A minibinder against a Hyphomicrobiales phosphohydrolase

The surface covered by the binder combined a largely hydrophobic patch of helix with neighbouring loops rich in polar and charged side chains. The binder, 63 residues long, met it mainly with its second helix.

Target sequence: MTAQTAPIRRIVGPTILLGSGTYFDFENPEAAKLEIEDVAYSLAFQSRFTGQCVSRKTGRRVYYPIAQHCVLMAHQADPEHKLAALMHEVGEATCGDLNSPLKAICPDYKRVEKHCEAAGLRRFGITMTDPAYIKHLDMRMLATERRDLMPWNGEEWAGTAEPFEAEITPWENPHMAAEIFLSMYHALTERSR

Starting binder: MKKEMSEEQAREKLDSKRRKVKELEDSGEETKSEVAKGELELVEYLIGAQFNESIEEIRKRFK

Modelled complex:
Amino acid sequence: MTAQTAPIRRIVGPTILLGSGTYFDFENPEAAKLEIEDVAYSLAFQSRFTGQCVSRKTGRRVYYPIAQHCVLMAHQADPEHKLAALMHEVGEATCGDLNSPLKAICPDYKRVEKHCEAAGLRRFGITMTDPAYIKHLDMRMLATERRDLMPWNGEEWAGTAEPFEAEITPWENPHMAAEIFLSMYHALTERSR
Amino acid sequence: MKKEMSEEQAREKLDSKRRKVKELEDSGEETKSEVAKGELELVEYLIGAQFNESIEEIRKRFK
């Protein structure tokens, strides 16, 4: 039997509070009770490219959520890889989306993000059976995003491959982007029982 | 969250979004049209999730 009063509790170490009320400790990510809603809303409420996207069609600054990138990745993926594609950015749900050039000069951040990503995938029971497949798909999506959503003039970028044919129209309603991410996650997890 | 939706309700929701996109395109409202197209695509994905169909299949089914 426990007392009715809350125990005296201190939050120590590098810990953040998530929208579900769960505390996430960057030094012990496996202990966190991360919920799929924490992932979906975080990825939907963060833009890719450090918020620097520009519509090729209108020249307007646009919001391009990470959640949309994930949904489009899952859309392009073969059926057996769709869930891994959808969830491949799970580490960014807690660590944020640090652009690749900056991450490359921040090795401590890179190690923590990799650890959080692995813990997140494990939390949701996701096995990355073919990481090279997901990486290649991501390289193709980056090239597509560069074409449609960045002021690109044909310069080579590291880490790109042949773009997808379909044009990207940004989803500038983050609440709906979160709902799509969640709907796809549930459809994929109910199917793969 | 799952929502149950009849084929008729899905068609009506899609037709409403399509009319909005067309109206904005016809009036030259490029920014509003781009936003509306994103919203149409979000609805297409939601309907696809409910009917267990891809966005391409939804577009064919409700063209």

All structures and outcomes here were computed, and none was checked by experiment. Each mutant was built on the best design so far and compared with it; swapped residues always belong to the binder.

The first mutant combined Leu46→Trp and Glu56→Leu. Leu46 had packed against target Ile180, and Glu56 had hydrogen-bonded to target His75. With these swaps, recognition was predicted to deteriorate sharply. No reliable binding mode emerged, perhaps because the indole was too bulky.

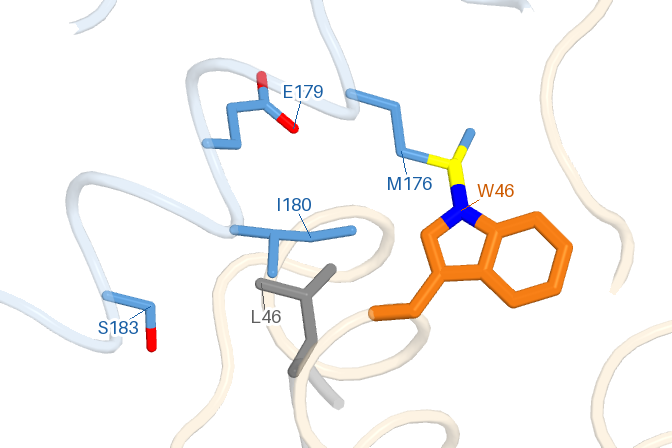
Leu46→Trp near target Met176, Glu179 and Ile180, with the old side chain gray, the new one orange and target residues blue. These views use one predicted model apiece and draw its polar contacts as dashes; the description keeps to bonds found in a majority of the models.

Lys2→Tyr and Glu30→Tyr replaced a residue without lasting contacts and one that grazed target Lys57 and Thr58. Predicted affinity turned out far lower. The binder could not be placed with confidence, which such slight contacts did not explain.

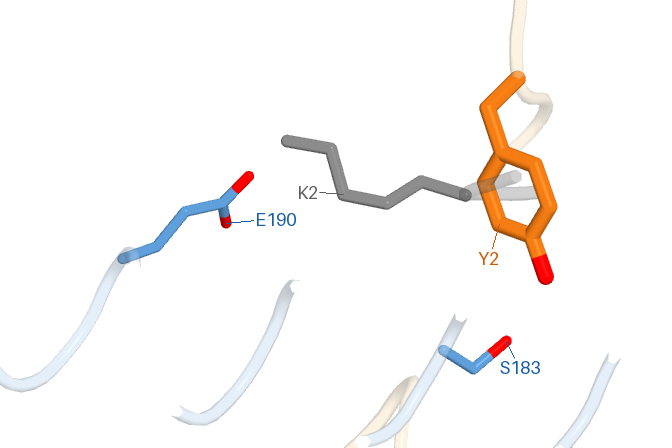
Lys2→Tyr, overlaid on the earlier pose, near target Ser183 and Glu190.

Next came Met1→Tyr, Glu34→Thr, Gly38→Ala and Leu42→Tyr. Met1 had no steady partner, while Glu34 hydrogen-bonded to target Ser55 and Thr58 and formed a salt bridge with Arg60. Gly38 skimmed target residues 169–171, and Leu42 packed against Trp171 and Met176. This mutant was modelled as a much looser binder. Its position was uncertain; lost polar bonds or crowding could have been responsible.

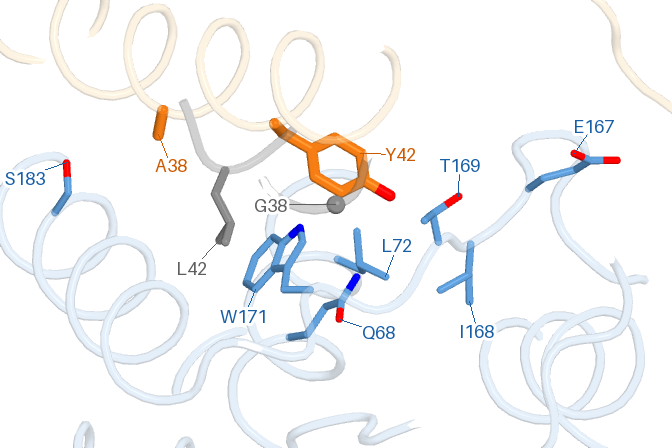
Leu42→Tyr and Gly38→Ala near target Ile168, Thr169 and Trp171.

Lys2→His and Thr31→Tyr changed the free lysine and a threonine resting on target Arg60. Recognition was expected to suffer badly. No dependable pose was found, possibly because a ring did not fit beside Arg60.

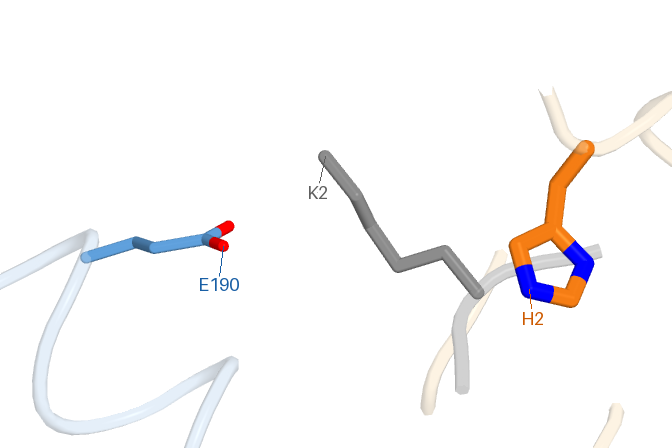
Lys2→His, overlaid on the earlier pose, near target Glu190.

Met1→Glu, Glu30→Thr, Asn52→Asp and Glu56→Lys were made together. Of the old residues only Glu56 had a firm partner, target His75; Asn52 brushed target Arg191. Computed affinity fell steeply. The complex was ill defined, and no single swap could be blamed.

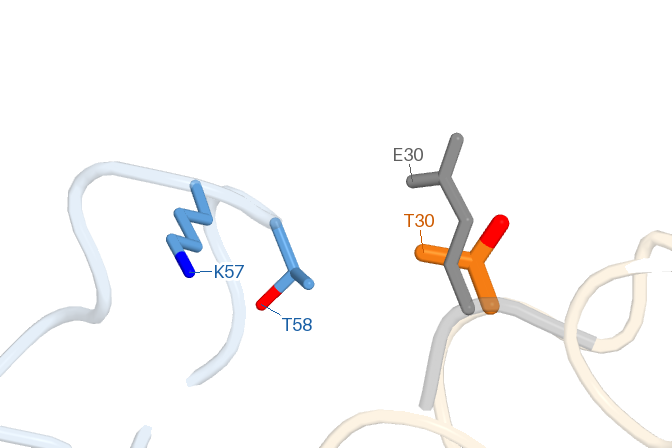
Glu30→Thr, overlaid on the earlier pose, near target Lys57 and Thr58.

Glu30→Asn and Leu46→Phe altered the marginal glutamate and the leucine on target Ile180. The result was a looser binder in the prediction. Its placement was unreliable, hinting, as tryptophan had, that position 46 accommodated rings poorly.

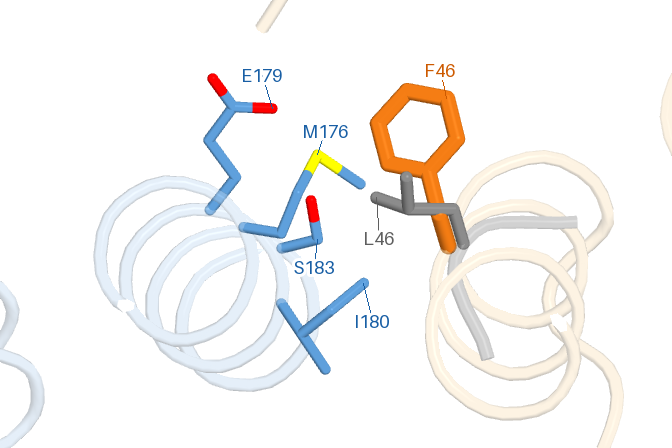
Leu46→Phe near target Met176, Glu179 and Ile180.

Glu41→Arg and Tyr45→Phe followed. Glu41 had hydrogen-bonded to target Trp171, and Tyr45 had lain against target Val71, Trp171 and Ile180. Modelled recognition deteriorated greatly. No convincing complex formed, plausibly because arginine cannot accept a hydrogen bond as glutamate does, although the tyrosine hydroxyl was lost too.

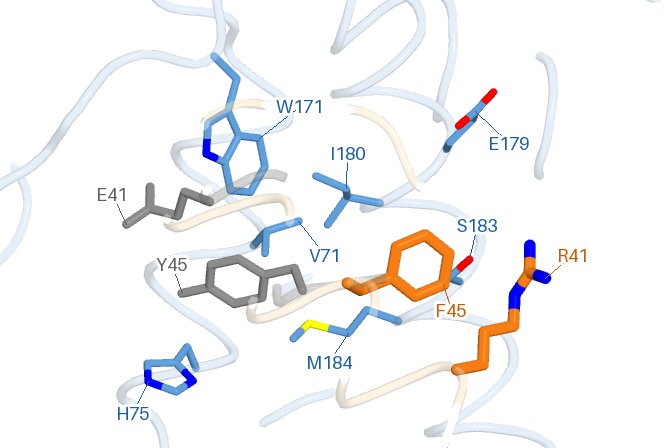
Tyr45→Phe and Glu41→Arg near target Val71, Trp171 and Ile180.

Another mutant carried Thr31→Val, Glu34→Asn, Val43→Asp and Ile55→Asp. Thr31 and Glu34 had engaged the target's Arg60 loop, while Val43 and Ile55 grazed target Met176 and His75, respectively. Affinity was predicted to be much lower. The pose was unresolved; asparagine could not keep the salt bridge, and the aspartates may have disturbed the binder's own packing.

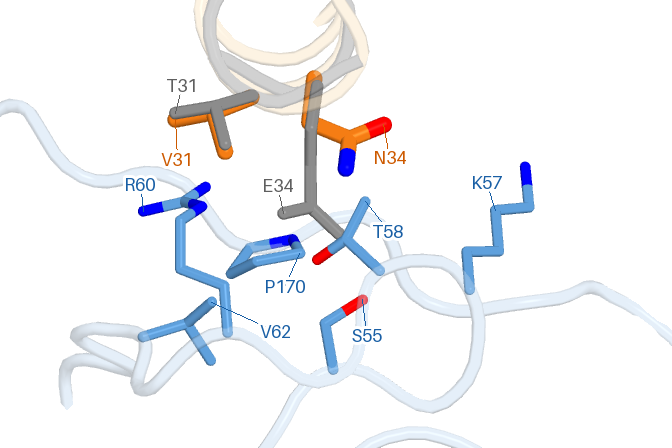
Glu34→Asn and Thr31→Val, overlaid on the earlier pose, near target Ser55, Thr58 and Arg60.

Lys2→Ser and Leu42→Met replaced the free lysine and the leucine on target Trp171 and Met176. This mutant was predicted to bind far more tightly and became the best design so far. Met42 kept both partners and added target Asn173 and Ile180. Tyr45 gained target Met184, Leu46 gained target Glu179, and Glu34 exchanged its earlier polar bonds for a salt bridge with target Lys57. Ser2 had no steady contact, so the flexible, unbranched methionine was the likelier cause, though it was not tested alone.

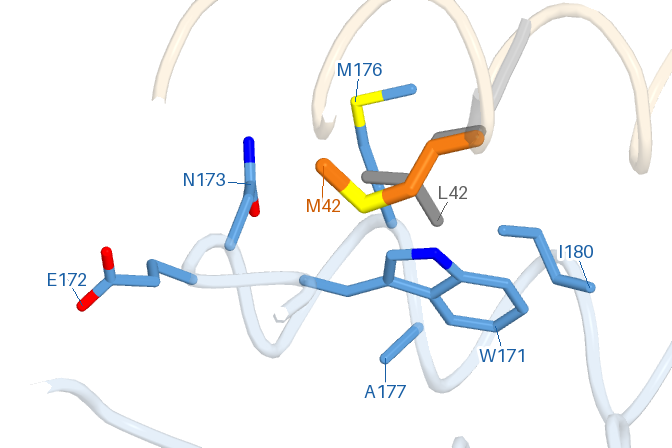
Leu42→Met among target Trp171, Asn173, Met176 and Ile180.

Met1→Leu, Glu34→Asp, Tyr45→Asn and Leu46→Ala were then combined. Met1 had been free, Glu34 paired with target Lys57, and Tyr45 and Leu46 covered the patch around target Ile180. Recognition was computed to worsen markedly. No trustworthy pose remained, perhaps because several contacting side chains were shortened at once.

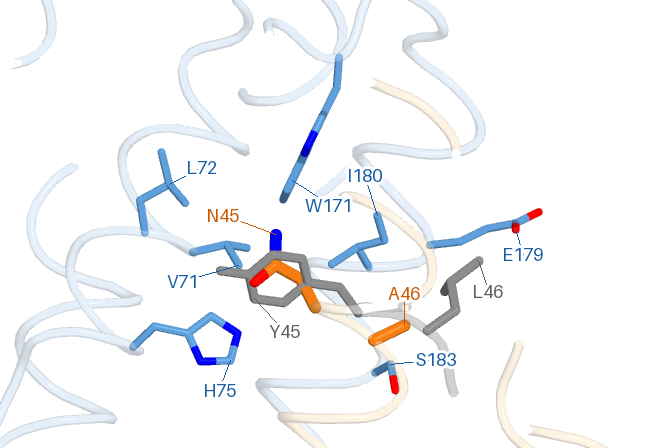
Tyr45→Asn and Leu46→Ala near target His75, Trp171 and Ile180.

Glu34→Tyr and Tyr45→Asn again changed the partner of target Lys57 and the ring on the hydrophobic patch. Predicted affinity came out lower. Tyr34 hydrogen-bonded to target Ser55 and packed against both loops. Asn45 touched target Trp171 and Ile180 and hydrogen-bonded to His75, which lost its bond to the binder's Glu56. The added packing may not have repaid the missing salt bridge.

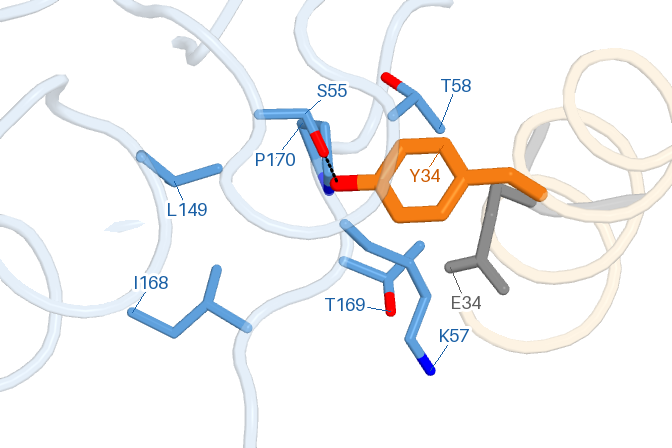
Glu34→Tyr near target Ser55, Lys57, Thr58 and Pro170.

Thr31→Ser, Tyr45→Asn, Asn52→Glu and Glu56→Pro came next. Thr31 had rested on target Arg60, Tyr45 covered the patch, Asn52 had no lasting partner, and Glu56 bonded to target His75. The mutant was modelled as a tighter binder and became the best design so far. Asn45 took over His75 from position 56, Glu52 formed a salt bridge with target Arg191, and Ser31 only brushed the target. Glu34 left target Lys57 and regained Ser55, Thr58 and Arg60. These polar pairings probably helped, but credit belonged to the set.

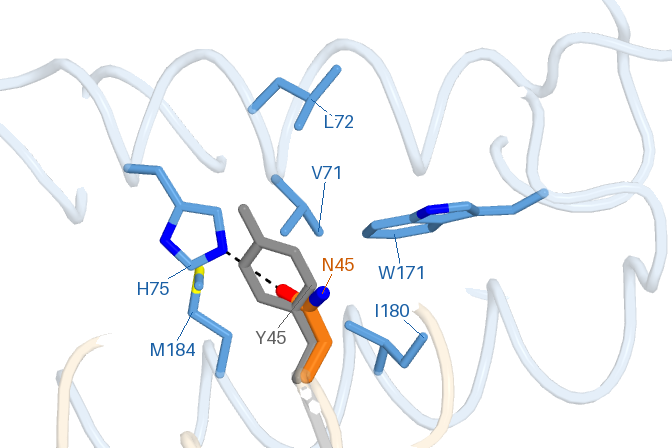
Tyr45→Asn near target His75, Trp171 and Ile180.

Glu30→Arg, Glu34→Thr, Glu41→Lys and Glu52→Lys removed four acids. Glu30 had grazed the target, Glu34 and Glu52 paired with target Arg60 and Arg191, and Glu41 hydrogen-bonded to target Thr169 and Trp171. Recognition was expected to decline severely. The binder found no reliable position, consistent with lost salt bridges and repulsion from basic target residues.

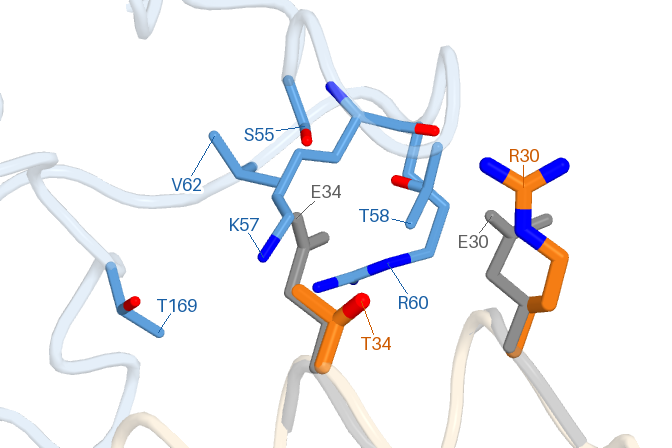
Glu34→Thr and Glu30→Arg, overlaid on the earlier pose, near target Lys57, Thr58 and Arg60.

Met1→Ile, Glu34→Asn, Ala49→Pro and Glu52→Leu changed residues that touched target His186, Arg60, Ser183 and Arg191, respectively. Computed affinity was far lower. The pose was doubtful; neither salt bridge could form, and proline may have distorted the second helix.

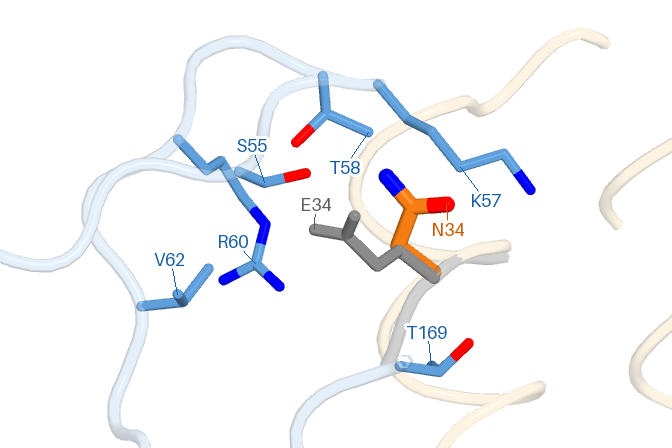
Glu34→Asn, overlaid on the earlier pose, near target Ser55, Thr58 and Arg60.

Ser31→Val and Glu34→Tyr altered a light contact and the polar network at target Thr58 and Arg60. The mutant was predicted to bind more loosely. Val31 packed on both residues, and Tyr34 bonded to target Ser55 and reached Thr169 and Pro170. Again, packing seemed a poor substitute for charge pairing.

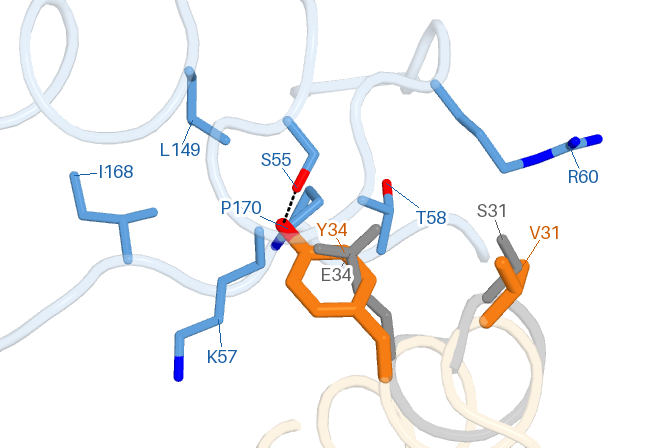
Glu34→Tyr and Ser31→Val near target Ser55, Thr58 and Arg60.

Met1→Ser, Glu34→Ser, Val35→Glu and Met42→Trp were evaluated together. Met1 had touched target His186, Glu34 held the Arg60 loop, Val35 grazed target Arg60 and Glu172, and Met42 nestled against target Trp171 and Met176. Predicted recognition deteriorated sharply. No credible pose appeared, possibly owing to tryptophan's bulk or the lost carboxylate at 34.

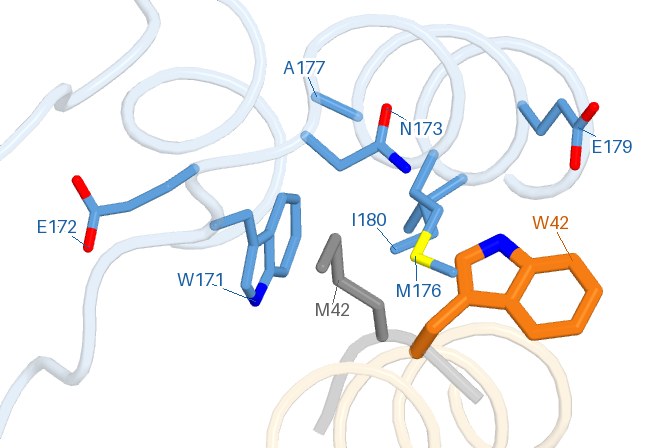
Met42→Trp near target Trp171, Met176 and Ile180.

Lys13→Arg and Ile55→Val replaced a residue without steady contacts and one that skimmed target His75. Modelled affinity turned out lower. Arg13 brushed target Met176, Val55 had no partner, and Glu52 lost its salt bridge with target Arg191. Ile55 may have helped to position the binder loop carrying Glu52.

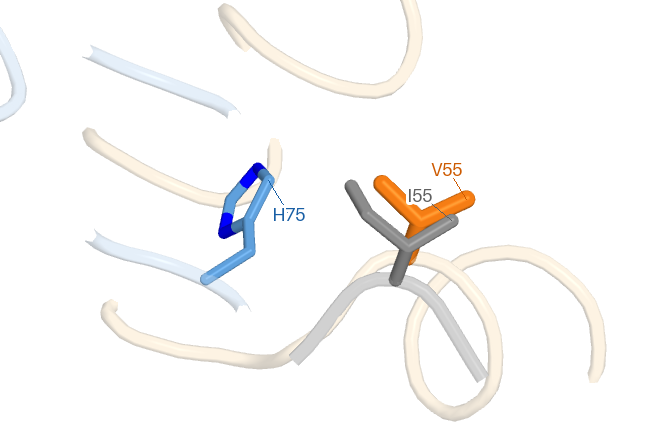
Ile55→Val near target His75.

Val43→Tyr and Ile55→Gln changed the light contacts with target Met176 and His75. This was a much looser binder in the prediction. Tyr43 packed on Met176, and the binder gained packing on target Thr169 and Pro170, but Gln55 made no lasting contact. The Glu52 salt bridge vanished again, supporting an indirect role for Ile55 without isolating it.

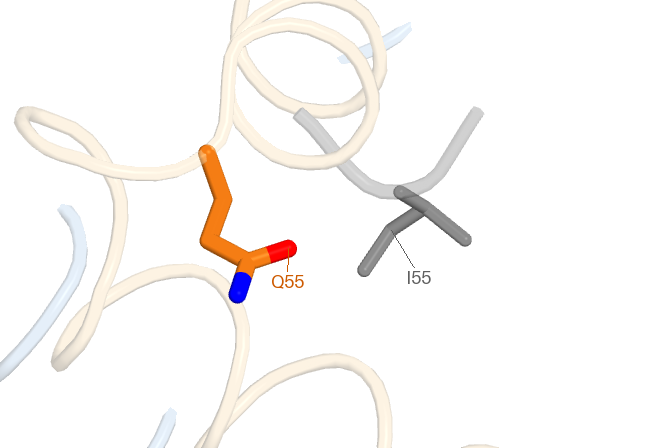
Ile55→Gln, with the old binder overlaid on the new pose and no target residue close enough to draw.

The best design overall carried Lys2→Ser, Thr31→Ser, Leu42→Met, Tyr45→Asn, Asn52→Glu and Glu56→Pro. It had a confidently modelled interface and was predicted to bind far better than the starting design.

Final binder: MSKEMSEEQAREKLDSKRRKVKELEDSGEESKSEVAKGELEMVENLIGAQFEESIPEIRKRFK

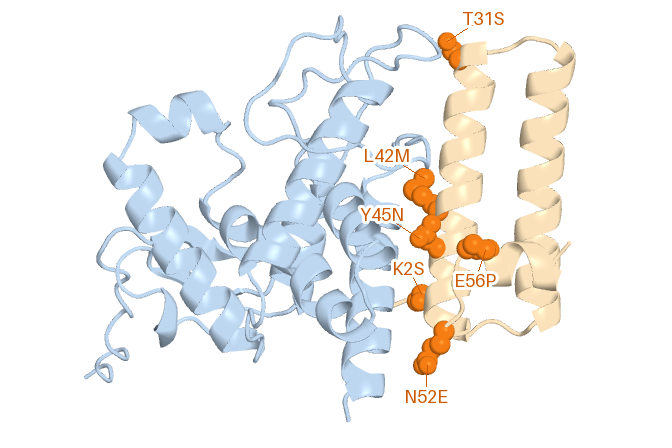
The final complex, with the target pale blue, the binder pale orange and side chains that differ from the start as orange spheres.

The predictions favored a binder with flexible or aliphatic side chains at the centre: Met42 against target Trp171, Asn173, Met176 and Ile180, Leu46 against target Glu179 and Ile180, and a small Ala49 on target Ser183. Around these they favored polar partners: Glu34 for target Ser55, Thr58 and Arg60, Glu41 for target Thr169 and Trp171, and Glu52 for target Arg191. Asn45, facing target His75, was favored only alongside Ser31, Glu52 and Pro56.

Since swaps always came in groups, the cautions were inferences. The predictions argued against aromatic rings at binder positions 42 and 46, positive charge at 41 and 52, proline at 49, and any tested replacement of Glu34 or Ile55. Extra packing did not rescue mutants that had given up a salt bridge to a target arginine without forming another.